A tyrosine in a loop just past a helix stands out on this target, a solute-binding protein family 3/N-terminal domain-containing protein from Fastidiosibacteraceae. A 66-residue minibinder gathers nonpolar side chains from its strands around that residue. Every structure and every statement about binding here comes from computational prediction, not measurement.

Target sequence: MRGLKFSVILLSMGMVYASAQTQYTVDYALGDYYYPYVNQHENNKGCLTEFVTKVFKSQGVNLGEIKWLPWSVAMKSLAYGASPSVSFPWSYTKERAQKYLYSDALYTKSAYIWVLNDDKQSYIDFKSLQGAKVCVPQGYGAYGKLADMFTQKTATRITVLTMQDCFSQLKAKRVTAVYAGDDALENIAHIKDGVTLFTKAFVADQQTHYLIAAKDQTGSAKLISLFNNGLKAMKFNPDLYCNFDKQ

Starting binder: MKFYELTEEELKELLKYIPPEVNHKDPDGAGVVLIPLPGGMERVVFVYYDKDEKKYKAVTWDIPAQ

In silico complex, binder last:
């Protein structure tokens, strides 16, 4: 009788796991004003928030609470929750990886060297960009190899007030190139035929972004594993999802 | 979860509980202190700098003590 009830419980537990596989809840810790990805004021809380929620939902993980925090607090808060929490999006650093678990990649933000279409074959890499004038608007950063070239003076940064002004300078051939992401064309809507006049010559910099959880919190590894399984099963990536949602 | 503007006196008091190594060097950084509460609870207190208001503020919530 004792061994029979224990054996029945084990078989029932196996059947229950097969039929009622895991009901988990995940909380988010997020900053605001990261348009279009994360935004407290949108109905969907940003396209990336919506995408992440769908990925978790596909794995039986329901969204619980969103803590809207300063971004500086959001990451650190992951270690101080009553329930498992994630934050997104975050770039990778070795320092952060000591404290946080990272999902598989969510998306990569690319910045490009934009040139006149007629110059596309002349400016194919950073070597061909030596001696060039490259426009970067005031308040924008340059990163990676291009930043090194500006510091070393092997390329010249031309600073103007706006991204629109940068592309006007490029059209006028007063600069060789503009350093900008994919959304640069939105900033040049007033330039006739801008989509055909300007082209992305090459990728200047890439930053991969992730979902993270605190290493020291019970349940974090399981949440990352479930999220990665859901992400692998999705046919969309968040880069495509967010760009499609804009349209 | 509750947000607070800190008086000068409250800030001085909270800083007594925050180790010197907590990252107050970064204006966007945040410090954390855990305050024991009755019933096996702890109060999480984050102290951060609000760049728009140029003030130190706190945000708090309670968790079970571990």
């Amino acid at each position: 009788m004792r061994g029979l009830k224990f054996s029945v419980i084990l078989l029932s537990m196996g059947m229950v796991y097969a039929s009622a596989q895991t009901q988990y809840t995940v909380d988010y810790a997020l900053g605001d004003y990261y348009y279009p990805y994360v935004n407290q004021h949108e109905n969907n809380k940003g396209c990336l928030t919506e995408f992440v929620t769908k990925v978790f939902k596909s794995q039986g993980v329901n969204l619980g609470e969103i803590k809207w925090l300063p971004w500086s607090v959001a990451m650190k808060s992951l270690a101080y929750g009553a329930s498992p929490s994630v934050s997104f999006p975050w770039s990778y650093t070795k320092e952060r990886a000591q404290k946080y678990l990272y999902s598989d990649a969510l998306y990569t933000k690319s910045a490009y060297i934009w040139v006149l279409n007629d110059d596309k074959q002349s400016y194919i890499d950073f070597k061909s960009l030596q001696g060039a004038k490259v426009c970067v608007p005031q308040g924008y950063g340059a990163y990676g190899k291009l930043a090194d070239m500006f510091t070393q003076k092997t390329a010249t940064r031309i600073t103007v007030l706006t991204m629109q002004d940068c592309f006007s300078q490029l059209k006028a051939k007063r600069v060789t190139a503009v350093y900008a992401g994919d959304d640069a064309l939105e900033n040049i809507a007033h330039i006739k035929d801008g989509v055909t006049l300007f082209t992305k010559a090459f990728v200047a910099d890439q930053q991969t972004h992730y979902l993270i959880a605190a290493k020291d919190q019970t349940g974090s590894a399981k949440l990352i594993s479930l999220f990665n399984n859901g992400l692998k099963a999705m046919k969309f990536n968040p880069d495509l999802y967010c760009n499609f949602d804009k349209q | 979860m509750k947000f607070y503007e800190l008086t000068e006196e409250e800030l001085k008091e909270l800083l007594k509980y925050i180790p010197p190594e907590v990252n107050h060097k970064d204006p966007d950084g945040a410090g954390v202190v855990l305050i024991p509460l009755p019933g096996g609870m702890e109060r999480v207190v984050f102290v951060y700098y609000d760049k728009d208001e140029k003030k130190y503020k706190a945000v708090t919530w309670d968790i079970p003590a571990q």

The tyrosine is the target's Tyr80, and it meets the binder's Val32, Leu34, Val44, Phe46 and Ile63. Each round makes one substitution in the parent, the best binder so far.

The first round is Lys51Pro, at a binder loop position with no consistent target contact. It is predicted to strengthen binding and is carried forward. The proline rests against the target's Thr159, Val160 and Leu161, and the backbone of binder Tyr49 gains a hydrogen bond to target Gln138. A compact residue probably fits this surface better than a long, charged lysine.

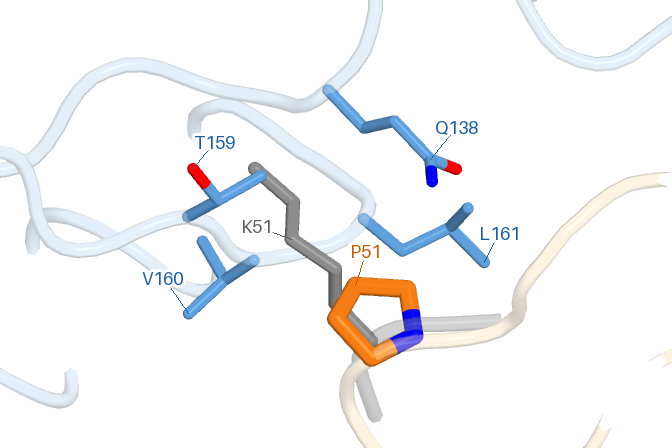
Lys51Pro near target Gln138, Thr159, Val160 and Leu161, with the old binder laid onto the new pose, the old side chain gray, the new one orange and target residues blue. These views use one predicted model apiece and draw its polar contacts as dashes; the description keeps to bonds found in a majority of the models.

Phe46His changes a binder strand residue that lies against the target's Val73, Lys76, Ser77 and Tyr80. Binding is predicted to weaken sharply, and the parent stays. No reliable bound arrangement emerges, so there are no contacts to read, but histidine may be too polar for this spot.

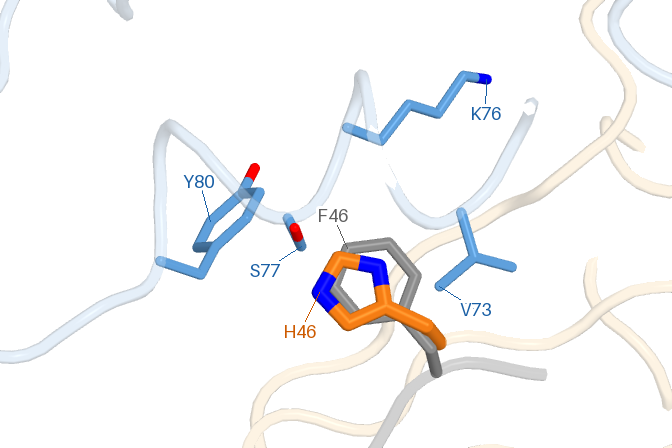
Phe46His with target Val73, Lys76, Ser77 and Tyr80.

Phe46Trp offers the same patch a larger ring. This too is predicted to weaken binding greatly, and again the binder cannot be placed with confidence. Tryptophan may simply be too bulky for the space phenylalanine fills.

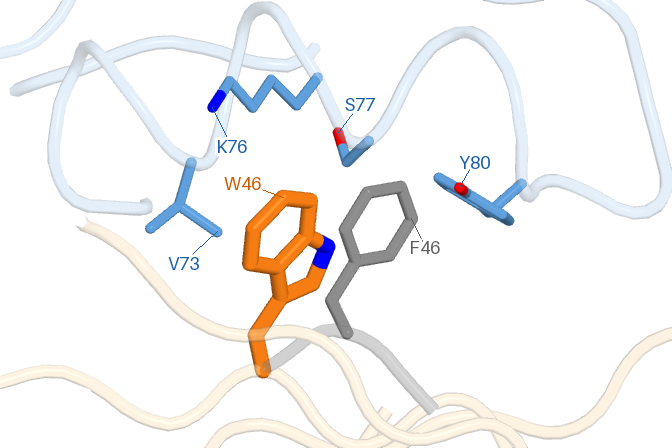
Phe46Trp with target Val73, Lys76, Ser77 and Tyr80.

Asp52Thr replaces a binder loop aspartate that touches the target's Asp165. The substitution is predicted to strengthen binding and joins the parent. Threonine hydrogen bonds to Asp165, so the likely benefit is trading repulsion between negative charges for a polar partnership. Elsewhere, the backbone of binder Asp28 gains a hydrogen bond to target Lys76.

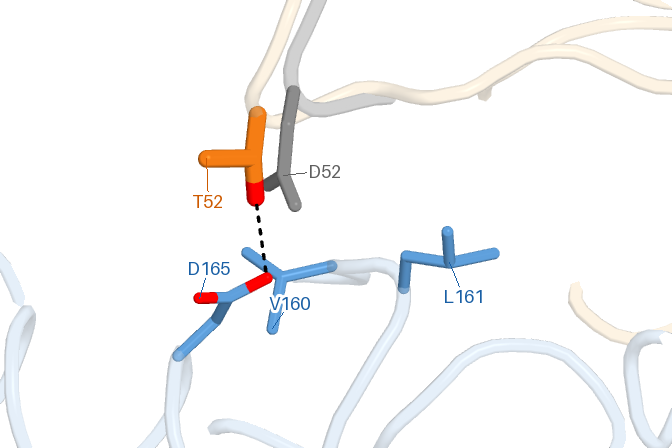
Asp52Thr beside target Val160, Leu161 and Asp165.

Phe46Ile swaps the ring that meets target Val73, Lys76, Ser77 and Tyr80 for a branched side chain. Predicted binding weakens. Isoleucine keeps Val73 and Ser77 but misses Lys76 and Tyr80, and the binder's Pro27, Asp28 and Ala30 lose backbone hydrogen bonds to the target. Being nonpolar seems insufficient without the ring's reach.

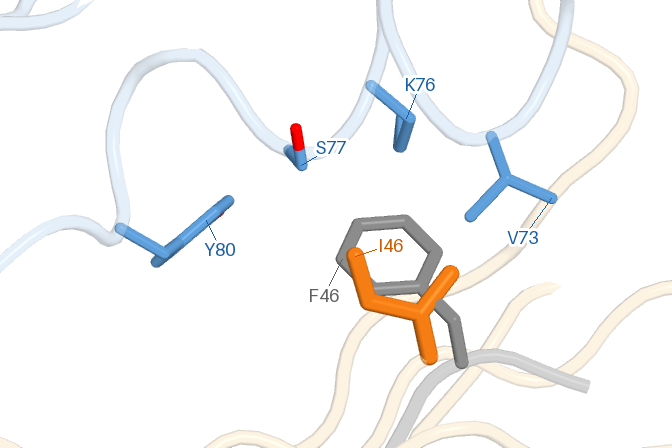
Phe46Ile with target Val73, Lys76, Ser77 and Tyr80.

The next round returns to Phe46His at that patch, now in the parent carrying Thr52. It is again predicted to weaken binding severely. This time contacts can be read: histidine touches target Val73, Ser77 and Tyr80 but not Lys76, and binder Pro27 and Asp28 lose their backbone hydrogen bonds. A polar ring appears to be a poor stand-in even when it occupies much the same place.

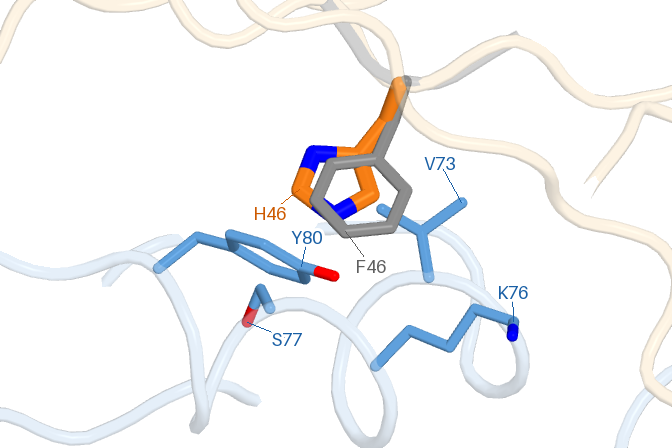
Phe46His in the Thr52 parent, with target Val73, Lys76, Ser77 and Tyr80.

His24Leu alters a binder loop residue that only grazes target Thr159. It is predicted to strengthen binding by a wide margin and is kept. Leucine makes no lasting target contact, so its own contacts do not explain the gain. Binder Pro51 now reaches target Gln138, and binder Thr52 hydrogen bonds to the backbone of target Leu161, though binder Ala30 loses its bond to target Lys76. The effect may be indirect, through how the loops settle.

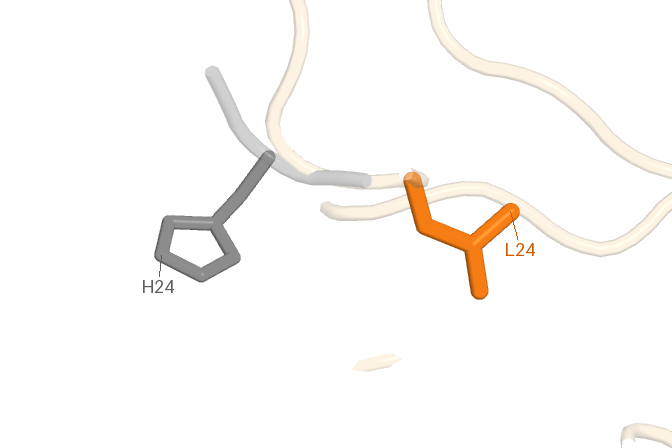
His24Leu, with the old binder laid onto the new pose and no target residue near enough to draw.

Phe3Met changes a residue in the binder's first strand that leans on target Leu69. Predicted binding is essentially unchanged, and the parent keeps phenylalanine. Methionine only brushes the target's Trp68 and Pro70, suggesting that this ring contributes little.

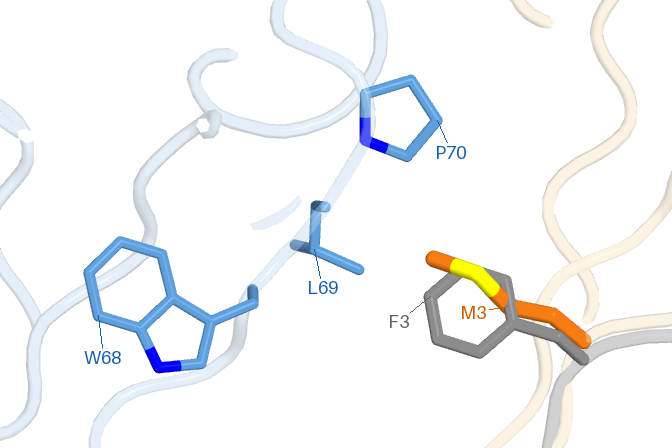
Phe3Met near target Trp68, Leu69 and Pro70.

Leu34Val shortens a binder strand residue in contact with target Tyr80. It is predicted to weaken binding. Valine still touches the tyrosine, but binder Ile63 no longer does, and binder Trp61 loses its hydrogen bond to the Tyr80 backbone. Leucine's length may keep this whole cluster aligned.

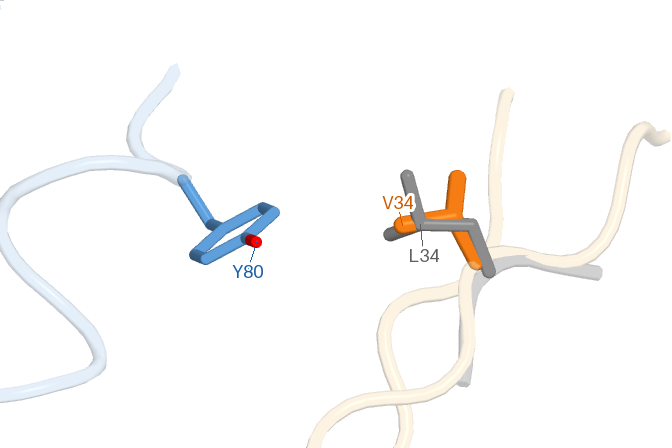
Leu34Val beside target Tyr80.

Gly29Asn adds a side chain where a binder loop skims the target's Ser72 and Lys76. The prediction is weaker binding. Asparagine engages those residues no more closely, and binder Asp28 loses its backbone hydrogen bond to Lys76. Glycine may permit a loop shape that supports that bond.

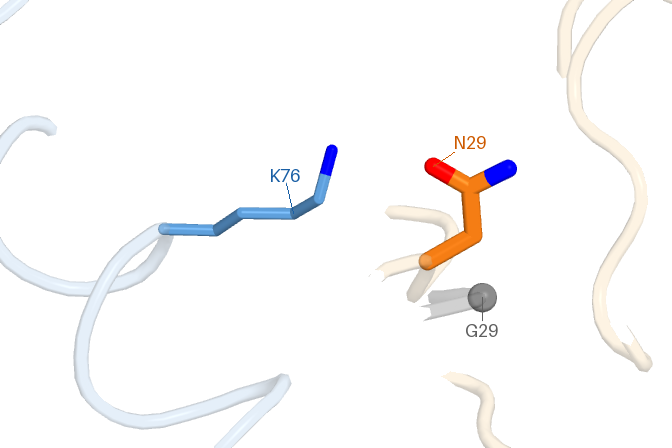
Gly29Asn near target Lys76.

Phe46Ile comes up again, now alongside Leu24, replacing the ring against target Val73, Lys76, Ser77 and Tyr80. Once more it is predicted to weaken binding. Isoleucine again reaches only Val73 and Ser77, which supports the idea that it cannot span the patch.

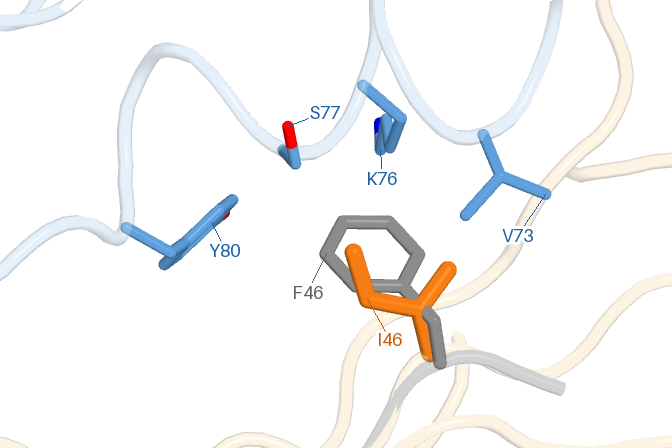
Phe46Ile in the Leu24 parent, with target Val73, Lys76, Ser77 and Tyr80.

Trp61Ala acts on the binder's fourth strand, where tryptophan lies against target Lys67, Leu69 and Ser77 and hydrogen bonds to the backbone of Tyr80. Binding is predicted to weaken substantially. Alanine holds no stable contact with the target. Losing a broad nonpolar surface and a hydrogen bond together is the likely cause.

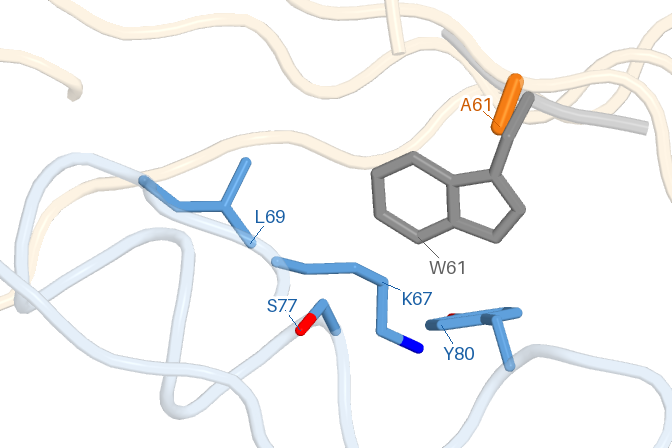
Trp61Ala with target Lys67, Leu69, Ser77 and Tyr80.

Ala30Glu puts a charge at a binder loop position in light contact with target Ser72, Val73 and Lys76. It is predicted to weaken binding greatly, even though glutamate forms a salt bridge with Lys76. Binder Pro51 loses touch with target Gln138, but the contacts hardly explain so large a drop. Fitting a bigger, charged group here may cost more than the bridge returns.

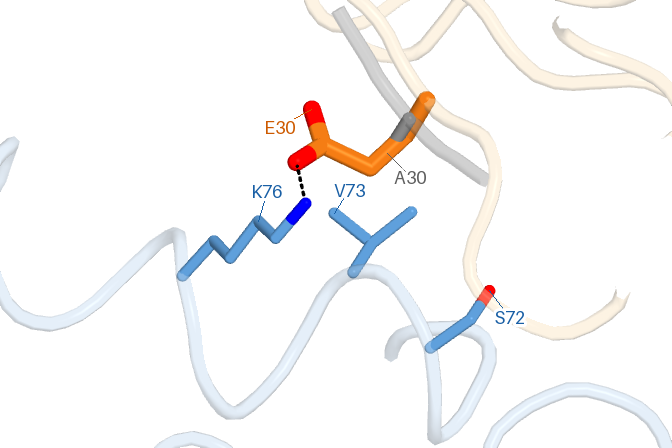
Ala30Glu near target Ser72, Val73 and Lys76.

Ala30Leu presents the same target residues with a nonpolar side chain. Predicted binding weakens, though less than with glutamate. Leucine settles against target Val73 and Lys76, while binder Asp28 loses its backbone hydrogen bond to that lysine. Together, these substitutions suggest limited room at position 30.

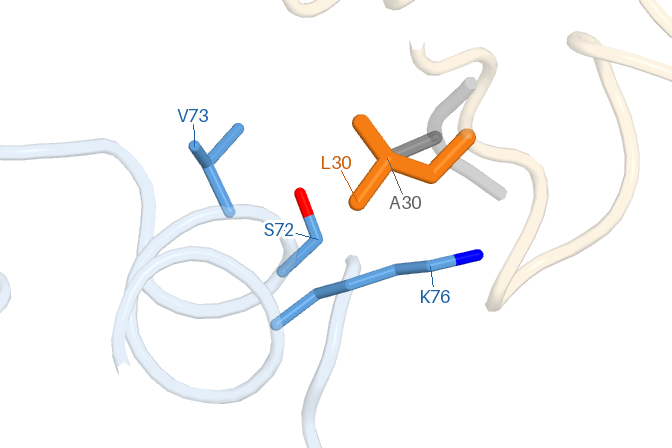
Ala30Leu near target Ser72, Val73 and Lys76.

Pro51Asn replaces the binder proline that sits against target Gln138, Thr159, Val160 and Leu161. Binding is predicted to stay about level, and proline remains. Asparagine gives up Leu161 but keeps Thr159 and Val160, and it hydrogen bonds to Gln138 through both backbone and side chain. The polar gains plausibly offset the lost packing.

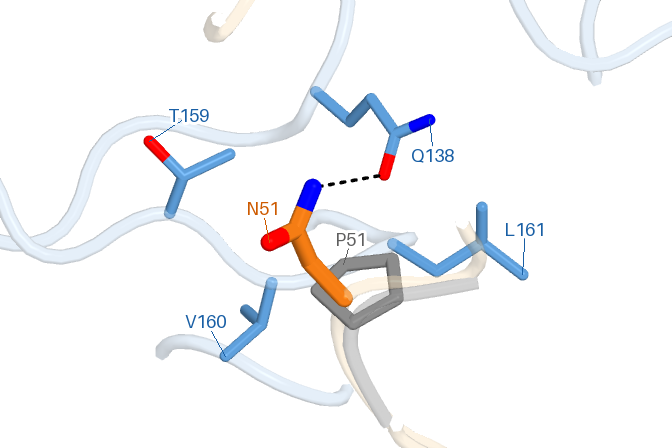
Pro51Asn with target Gln138, Thr159, Val160 and Leu161.

Pro27Glu changes a binder loop residue that touches target Arg157 and shares a hydrogen bond, backbone to backbone, with target Gly139. The substitution is predicted to weaken binding. Glutamate makes a salt bridge with Arg157, but the Gly139 bond disappears, as does the one from binder Tyr49 to target Gln138. Proline's rigidity may help position the backbone for these bonds.

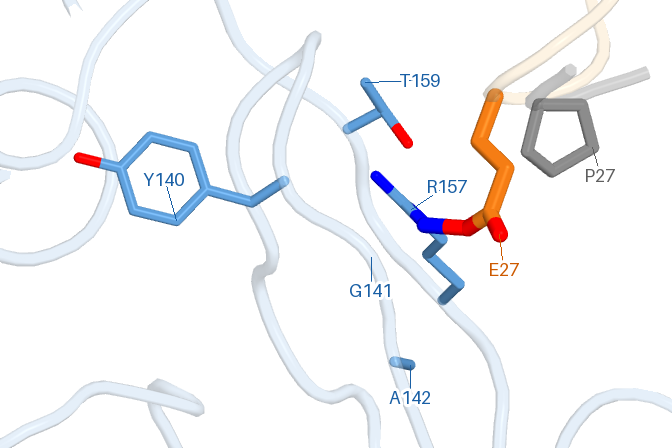
Pro27Glu with target Tyr140, Gly141, Ala142, Arg157 and Thr159.

Ile63Met alters a binder strand residue lying across the target's Tyr80, Gly81 and Ala82. Binding is predicted to weaken. Methionine keeps Tyr80 and Gly81, but both it and binder Pro64 lose contact with Ala82. The stiffer, branched isoleucine probably fits this loop more snugly.

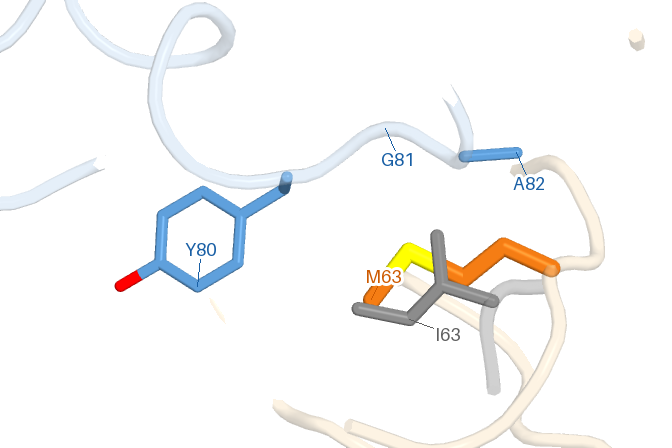
Ile63Met beside target Tyr80, Gly81 and Ala82.

The best design overall carries His24Leu, Lys51Pro and Asp52Thr. It is predicted to bind far more strongly than the start, with a confidently modelled interface.

Final binder: MKFYELTEEELKELLKYIPPEVNLKDPDGAGVVLIPLPGGMERVVFVYYDPTEKKYKAVTWDIPAQ

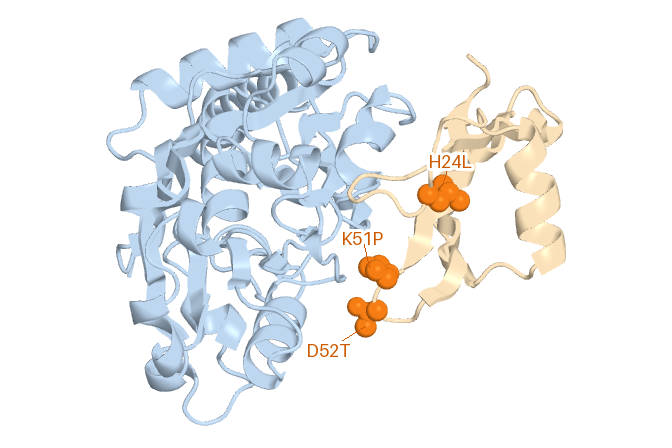
The whole final complex, with the target pale blue, the binder pale orange and side chains that differ from the start as orange spheres.

Against this target, the predictions favor a nonpolar face of strands fitted around Tyr80 and the helix before it. On the binder, that means phenylalanine at 46, where histidine, tryptophan and isoleucine all fall short, and tryptophan at 61 for both packing and a hydrogen bond. Leucine at 34 and isoleucine at 63 complete the cluster, and even conservative substitutions there fare worse.

In the binder's loops, the predictions favor proline or asparagine at 51 against target Thr159 and Val160, and a neutral hydrogen-bonding residue such as threonine at 52 facing target Asp165. They also prefer leucine over histidine at 24, for unclear reasons, along with proline at 27, glycine at 29 and a small residue at 30. They argue against a negative charge beside Asp165, against extra bulk near target Lys76, and against glutamate at binder position 27 or 30, even though it forms a salt bridge at either one.